User: The target is a DUF559 domain-containing protein: MANVFNQNKQRILRQNLRNDMPHAEKELWFYLRKNQLGVKFRRQHGIGNYVVDFFCSERKLVIEIDGNSHFSIEAQQYDEARNLFMENLGIKVIRFTNQDVLDNCDNVLLCIKKYI

The starting antibody Fv, numbered sequentially along each chain, is: VH: QVQLVESGGGVVRPGRSLRLSCAASGFTFSSYNMNWVRQAPGKGLEWVAYIKRGTGDKYYRDSVKGRFTISRDDSKNTLYLQMNSLRTEDTAVYYCARIESEDPDEPDDDDGMAVWGLGTTVTVSS VL: DIVMTQSPLSLSVTPGEPASISCRSSQSSPYSTARRQPDWYLQKPGHSPQLLITLSKIRASGVPDRFSGSGSGTEYTLKISRVEAEDVGVYYCMQEYGNRYTFGQGTKLEIK

A model of the two together, with the target as the first chain:
Amino acid sequence: MANVFNQNKQRILRQNLRNDMPHAEKELWFYLRKNQLGVKFRRQHGIGNYVVDFFCSERKLVIEIDGNSHFSIEAQQYDEARNLFMENLGIKVIRFTNQDVLDNCDNVLLCIKKYI
Amino acid sequence: QVQLVESGGGVVRPGRSLRLSCAASGFTFSSYNMNWVRQAPGKGLEWVAYIKRGTGDKYYRDSVKGRFTISRDDSKNTLYLQMNSLRTEDTAVYYCARIESEDPDEPDDDDGMAVWGLGTTVTVSS
Amino acid sequence: DIVMTQSPLSLSVTPGEPASISCRSSQSSPYSTARRQPDWYLQKPGHSPQLLITLSKIRASGVPDRFSGSGSGTEYTLKISRVEAEDVGVYYCMQEYGNRYTFGQGTKLEIK
Repeated sequence: MANVFNQNKQRILRQNLRNDMPHAEKELWFYLRKNQLGVKFRRQHGIGNYVVDFFCSERKLVIEIDGNSHFSIEAQQYDEARNLFMENLGIKVIRFTNQDVLDNCDNVLLCIKKYI
Repeated sequence: QVQLVESGGGVVRPGRSLRLSCAASGFTFSSYNMNWVRQAPGKGLEWVAYIKRGTGDKYYRDSVKGRFTISRDDSKNTLYLQMNSLRTEDTAVYYCARIESEDPDEPDDDDGMAVWGLGTTVTVSS
Repeated sequence: DIVMTQSPLSLSVTPGEPASISCRSSQSSPYSTARRQPDWYLQKPGHSPQLLITLSKIRASGVPDRFSGSGSGTEYTLKISRVEAEDVGVYYCMQEYGNRYTFGQGTKLEIK
């Protein structure tokens, strides 16, 4: 019983290492929620056929947290189409890496404040 | 008004079981995540267990995992803590606490615990 | 689990003087879950805990503005600008981390 729980804890930690986006997204959310920056953000918000990490409707601002692991041409083309779609709706998109949020969250918040 | 009332405490010997209840009133119980928090005599606050609204996902401090079970019955507006294999170290006042939420549609919208019961006392001694 | 360490563990304050209580969370690794900014609670003698501050700096309803919170990362501070007799009790910081909750050990505030 104890060995099973320890193995699961180690497996979950390894999975989080391989996918940093949930940690960084959730950590940034704790600084955005409750109008802490003076505007309302929503998390995991649908815009057209896309789901964005954070959206402020009042400022038409999308915040995305991108991992460092997508380098394929298909992933880049998808990102470009997504950006163009948002631009055609008058929505600004700013992007941060997982490392930006986890290591430099104060700078991320300062950058976000420039668009509010 | 908004109220939480714990019951089911008592004096028991080690290895026995108790079931605590927390009756909620004055608010929509099913819309809130809930905590059990305990305080041993002369000691600080110690988190025991957490249960989510909706999914009913459950989380425990390590020292009670496998012995305690948190549950809720939304139709009865009641939170429960089933405590099995009690130890002297479990002696405490047990509080239930409501976790505040601004937007019930947002899963990570928990705030602090602004509503607490008066507590119920559990004494585990031989 | 994370560990929340409060300092000081007790303090004695003349009414009208400021007070400051610090709370430090153990350093999480990059492999751990996201950190929510801590809350602050006061437990007056003989009473249940009451929420003072959530998300490190947002005052709960009905809490006087002489209470303020600050901090980031692993270091957080509760300040009382002018201590009053009703502020006597034990102050706790608390952090939620991965759907688990951890309280600090408490800071007892007394009036001189």

Model: All structures and binding effects here are computed rather than measured.

User: Is binding gained or reduced with leucine in place of light-chain Thr33 and lysine in place of light-chain Arg36?

Model: Reduced, by prediction, so the starting design remains the reference, the best so far. Thr33 only grazes target His23, while Arg36 rests against target Phe30, near the like-charged target Arg33. Lysine keeps that charge and may pack less well, but the variant has no reliable pose to show which mutation matters.

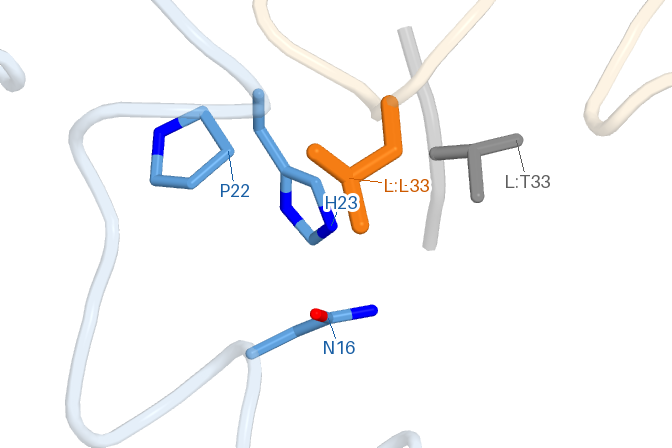
Leucine in place of light-chain Thr33, overlaid on the reference pose near target His23, with the old side chain gray, the new one orange and target residues blue. Throughout, dashed lines are the polar contacts of just the one model drawn; the discussion ignores those that don't recur across predictions.

User: Is the variant with phenylalanine in place of heavy-chain Asp109 and glutamine in place of light-chain Ala34 a poorer binder than the reference?

Model: Yes, it is predicted to be poorer. Asp109, in CDR-H3, makes a salt bridge and a backbone hydrogen bond with target Arg33. Ala34, in CDR-L1, nestles against target Lys26, Glu27 and Phe30. Removing the charge or crowding that helix could each explain the result.

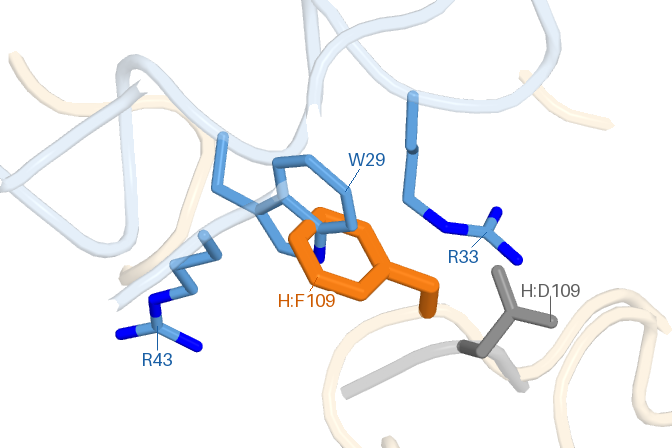
Phenylalanine in place of heavy-chain Asp109, overlaid near target Trp29, Arg33 and Arg43.

User: Does leucine in place of light-chain Gln37 leave binding unchanged?

Model: No, predicted binding goes down. Gln37 lies against target Phe30 and Tyr31 and hydrogen-bonds to the target's Phe30 backbone and Gln36. Leucine's side chain is nonpolar and branched, but without a dependable model it is unclear whether polarity or shape is at issue.

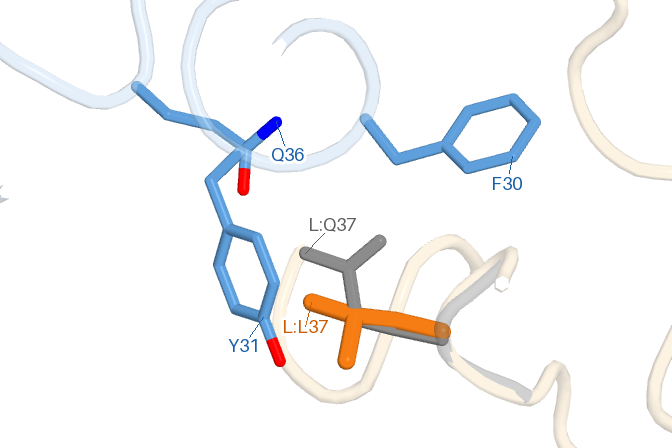
Leucine in place of light-chain Gln37, overlaid near target Phe30, Tyr31 and Gln36.

User: Good or bad for binding: isoleucine in place of heavy-chain Glu106, with aspartate in place of light-chain Arg36?

Model: Bad, in the prediction. Glu106 leans on target Arg43, and Arg36 on target Phe30. Aspartate should relieve repulsion from target Arg33, yet offers much less surface to Phe30. Its effect cannot be separated from isoleucine's.

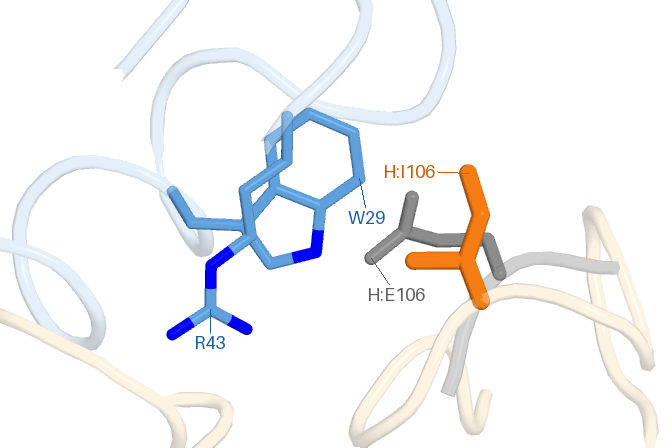
Isoleucine in place of heavy-chain Glu106, overlaid near target Trp29 and Arg43.

User: Could you estimate whether threonine in place of heavy-chain Asp103, with arginine in place of heavy-chain Asp110, strengthens, weakens or preserves binding?

Model: Weakens, by this estimate. Asp103 pairs with target Arg42, and Asp110 has a backbone hydrogen bond with target Arg33. Removing two acids and adding a positive charge probably makes CDR-H3 less suited to this basic surface.

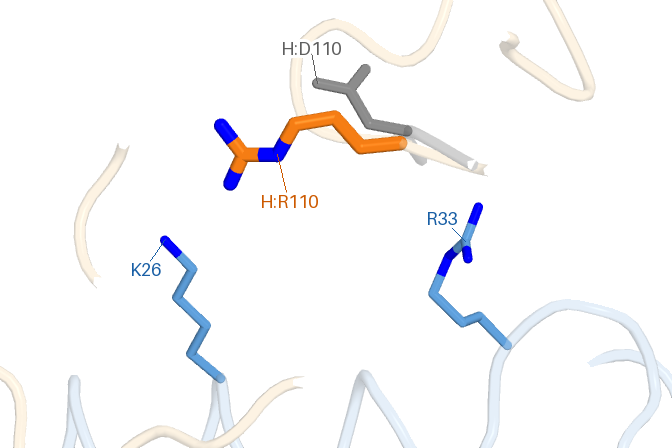
Arginine in place of heavy-chain Asp110, overlaid near target Lys26 and Arg33.

User: Is binding gained or reduced with glycine in place of light-chain Arg36 and leucine in place of light-chain Glu96?

Model: Reduced, as modelled. Glycine leaves no side chain to cover target Phe30 and may loosen CDR-L1. Glu96, in CDR-L3, has no consistent target contact, so any contribution from its replacement may be indirect.

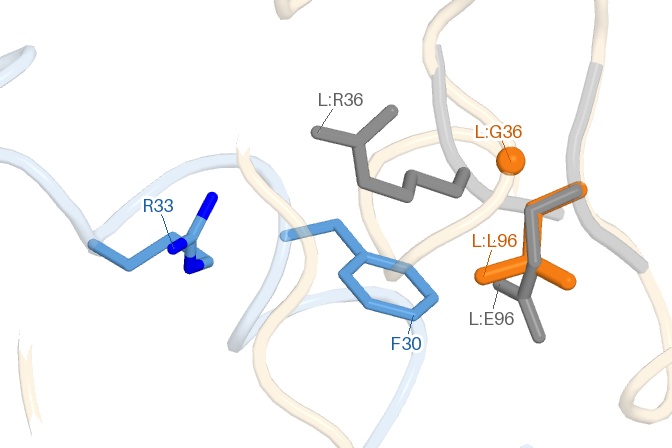
Glycine in place of light-chain Arg36 and leucine in place of light-chain Glu96, overlaid with target Phe30 and Arg33.

User: Is the variant with tryptophan in place of heavy-chain Asp109 and aspartate in place of light-chain Arg36 a poorer binder?

Model: Yes, a poorer one by computation. Tryptophan cannot reproduce Asp109's salt bridge to target Arg33, and aspartate may forfeit Arg36's packing against target Phe30. No trustworthy pose emerges to tell these possibilities apart.

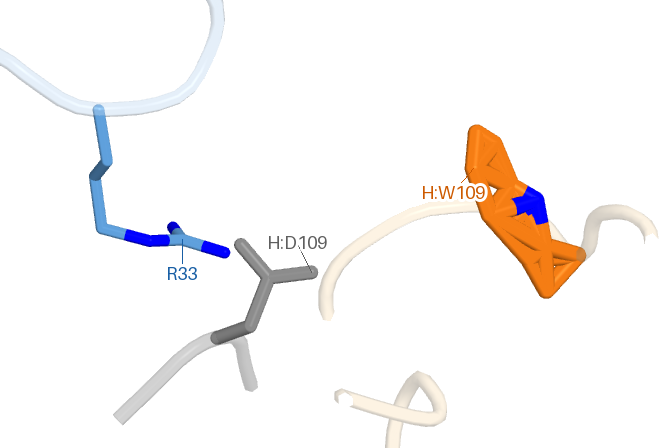
Tryptophan in place of heavy-chain Asp109, overlaid near target Arg33.

User: Does phenylalanine in place of light-chain Leu55 leave binding unchanged?

Model: No, binding is expected to fall, and the starting design is still the reference. Leu55, in CDR-L2, sits against target Arg33 and Lys34. Their long side chains offer a hydrocarbon surface that may accommodate leucine more easily than a larger, rigid ring.

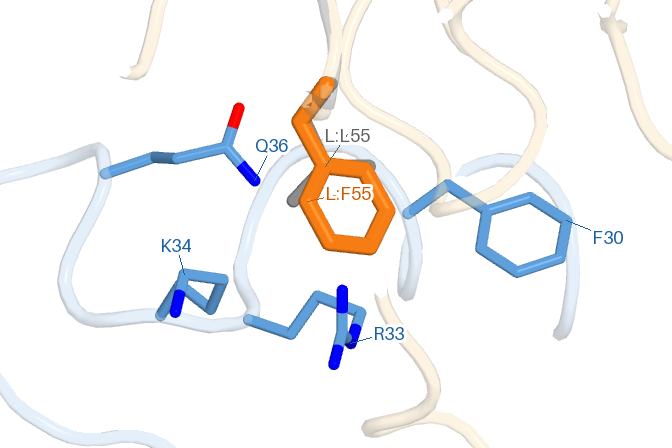
Phenylalanine in place of light-chain Leu55, overlaid near target Arg33 and Lys34.

User: Good or bad for binding: phenylalanine in place of heavy-chain Glu106?

Model: Good, by prediction, and this variant becomes the reference. Glutamate packs only against target Arg43, whereas phenylalanine reaches target Arg18, Trp29, Arg42 and Arg43. An aromatic ring suits both tryptophan and arginine's flat, charged end, which plausibly explains the gain.

Neighboring contacts shift too. Heavy-chain Asp103 gains a salt bridge to target Lys40, and heavy-chain Asp105 and Asp109 gain hydrogen bonds to target Arg18 and Trp29, respectively. Heavy-chain Asp108 gives up its salt bridges to target Lys26 and Arg43 and its backbone hydrogen bond with target Trp29.

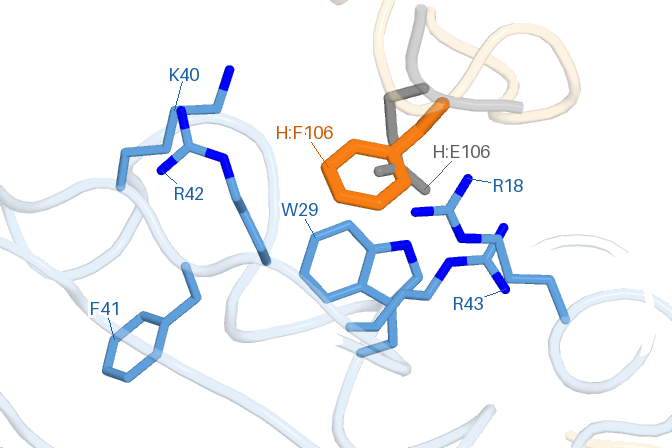
Phenylalanine in place of heavy-chain Glu106, among target Arg18, Trp29, Arg42 and Arg43.

User: What is your best estimate for glutamine in place of light-chain Thr33 with serine in place of light-chain Ala34: is binding strengthened, weakened or preserved?

Model: Greatly weakened, by this estimate. In the reference, both residues make backbone hydrogen bonds with target His23, and Ala34 fits against target Lys26 and Glu27. Larger side chains may disturb this close approach, though neither mutation is tested alone.

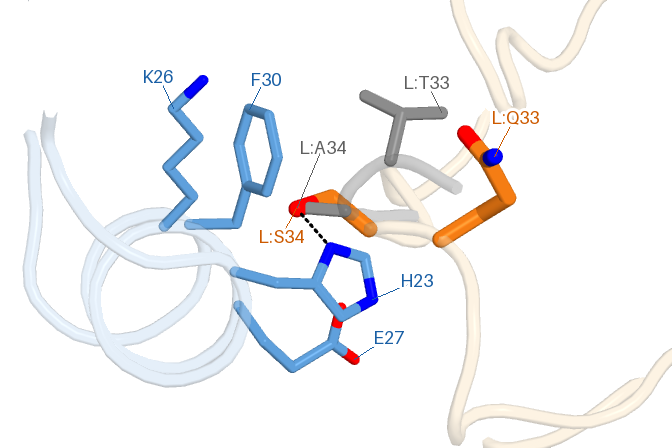
Glutamine in place of light-chain Thr33 and serine in place of light-chain Ala34, beside target His23, Lys26 and Glu27.

User: Is binding gained or reduced with asparagine in place of heavy-chain Asp103?

Model: Reduced, in the model. Aspartate forms a salt bridge with target Lys40, while the similarly sized but neutral asparagine holds no lasting contact. Heavy-chain Phe106 also loses its packing with target Trp29 and Arg42, and heavy-chain Asp105 its bond to target Arg18, although heavy-chain Asp108 now touches target Lys26. The charge seems to help position the loop.

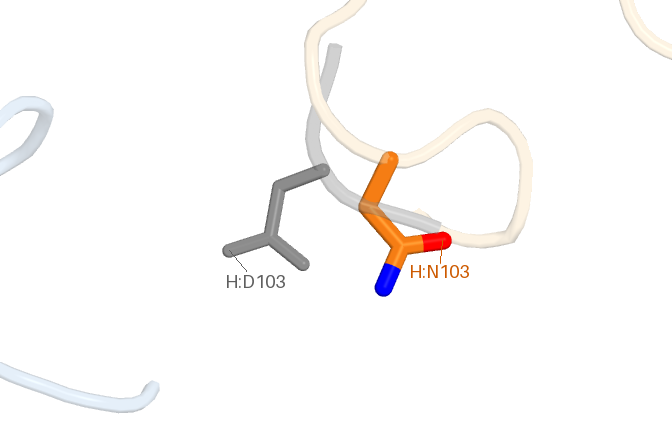
Asparagine in place of heavy-chain Asp103, with the reference overlaid on the new pose and no target residue close enough to draw.

User: Is the variant with aspartate in place of heavy-chain Met113 and histidine in place of light-chain Tyr31 a poorer binder than the reference?

Model: Yes, it is predicted to be far poorer. The tyrosine meets target Leu102, a hydrophobic contact that the smaller, more polar histidine may serve badly. Met113 has no regular target contact, but a charge there could unsettle CDR-H3.

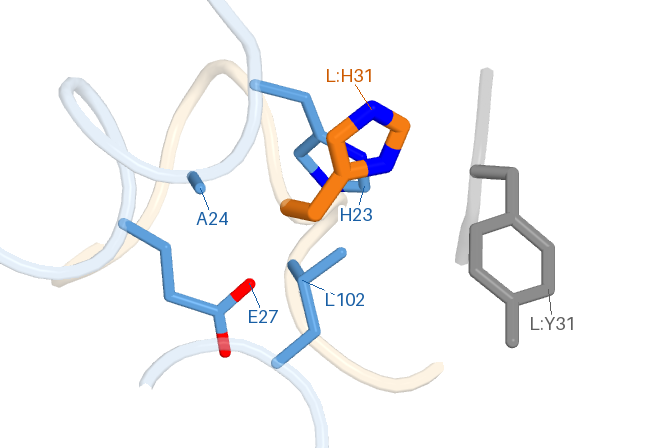
Histidine in place of light-chain Tyr31, overlaid near target His23, Glu27 and Leu102.

User: Does tryptophan in place of light-chain Tyr31 leave binding unchanged?

Model: No, computed binding drops sharply. This mutation stands alone, so aromatic character is evidently not enough beside target Leu102. The bulkier ring may not fit where tyrosine does, though its placement is uncertain.

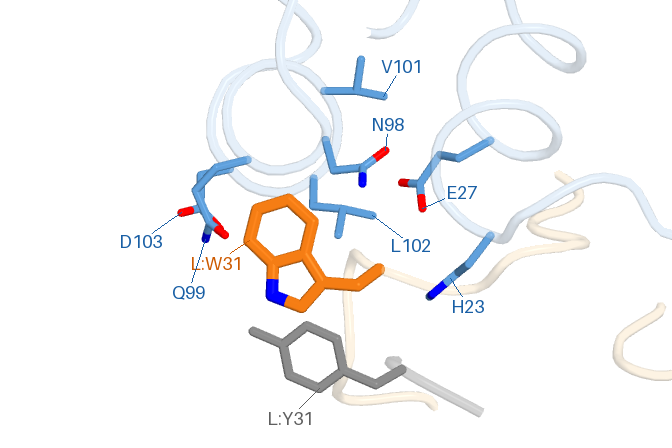
Tryptophan in place of light-chain Tyr31, overlaid near target His23, Leu102 and Asp103.

User: Good or bad for binding: aspartate in place of heavy-chain Phe106?

Model: Very bad, by prediction. Phenylalanine spans target Arg18, Trp29, Arg42 and Arg43, which a short acid is unlikely to manage. Since glutamate also ranks below phenylalanine, broad packing appears to matter more here than opposite charge.

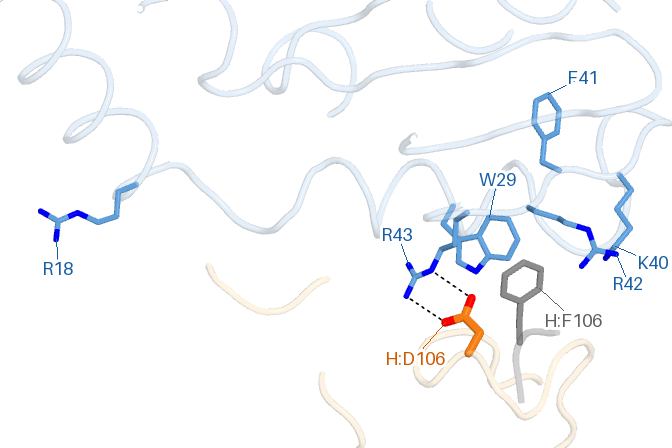
Aspartate in place of heavy-chain Phe106, near target Arg18, Trp29, Arg42 and Arg43.

User: Could you estimate whether lysine in place of heavy-chain Arg53, with proline in place of light-chain Gln37, strengthens, weakens or preserves binding?

Model: Strengthens it greatly, by this estimate, and both mutations join the reference. Heavy-chain position 53, in CDR-H2, has no stable target contact before or after. Proline keeps glutamine's packing against target Phe30 and Tyr31 without the hydrogen bond to the Phe30 backbone, so losing that bond is unlikely to explain leucine's earlier result by itself.

Nearby, light-chain Pro30 now meets target Leu102, and light-chain Tyr31 packs and hydrogen-bonds with target Asp103. Heavy-chain Asp105 and Phe106 let go of target Arg18, and light-chain Leu55 of target Lys34. Proline may stiffen CDR-L1 in a favorable shape, but neither mutation can take sole credit.

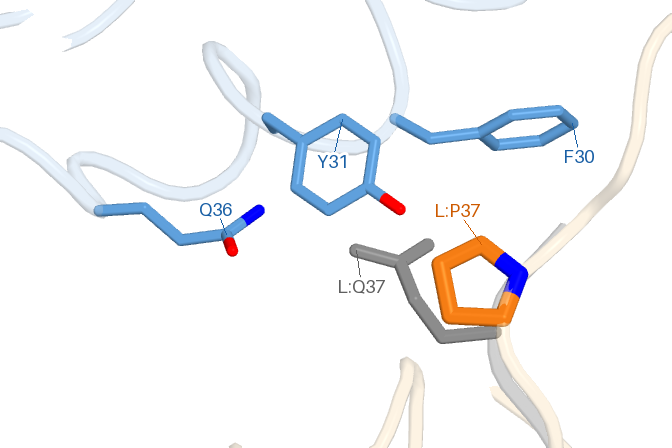
Proline in place of light-chain Gln37, beside target Phe30, Tyr31 and Gln36.

User: Which design ranks best overall?

Model: The one carrying heavy-chain Lys53 and Phe106 with light-chain Pro37: VH: QVQLVESGGGVVRPGRSLRLSCAASGFTFSSYNMNWVRQAPGKGLEWVAYIKKGTGDKYYRDSVKGRFTISRDDSKNTLYLQMNSLRTEDTAVYYCARIESEDPDFPDDDDGMAVWGLGTTVTVSS VL: DIVMTQSPLSLSVTPGEPASISCRSSQSSPYSTARRPPDWYLQKPGHSPQLLITLSKIRASGVPDRFSGSGSGTEYTLKISRVEAEDVGVYYCMQEYGNRYTFGQGTKLEIK

It is predicted to bind far better than the starting design, with moderate confidence in the modelled interface.

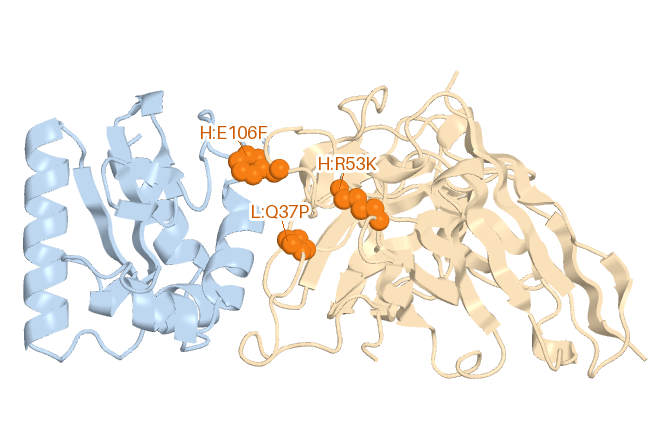
The whole final complex, with the target pale blue, the binder pale orange and side chains that differ from the start as orange spheres.

User: What does this target want from a binder?

Model: The predictions favor an acidic CDR-H3 around an aromatic anchor. Heavy-chain Glu102, Asp103, Asp105, Asp109 and Asp111 pair with the target's basic stretch of Arg33, Lys34, Lys40 and Arg42, while heavy-chain Phe106 lies against target Trp29, Arg42 and Arg43.

At light-chain positions, they favor a close fit: tyrosine at 31 against target Leu102 and Asp103, small alanine at 34 against the helix, arginine at 35 paired with target Glu27, arginine at 36 on target Phe30, and leucine at 55 on target Arg33. Proline at 37, tested only alongside heavy-chain Lys53, covers target Phe30 and Tyr31.

They disfavor removing the acids at heavy-chain 103 and 109, putting an acid at heavy-chain 106, enlarging light-chain 31, 34 or 55, shortening light-chain 36, and leucine at light-chain 37. The cautions for heavy-chain 109 and light-chain 34 and 36 are less certain, since they rest only on paired mutations.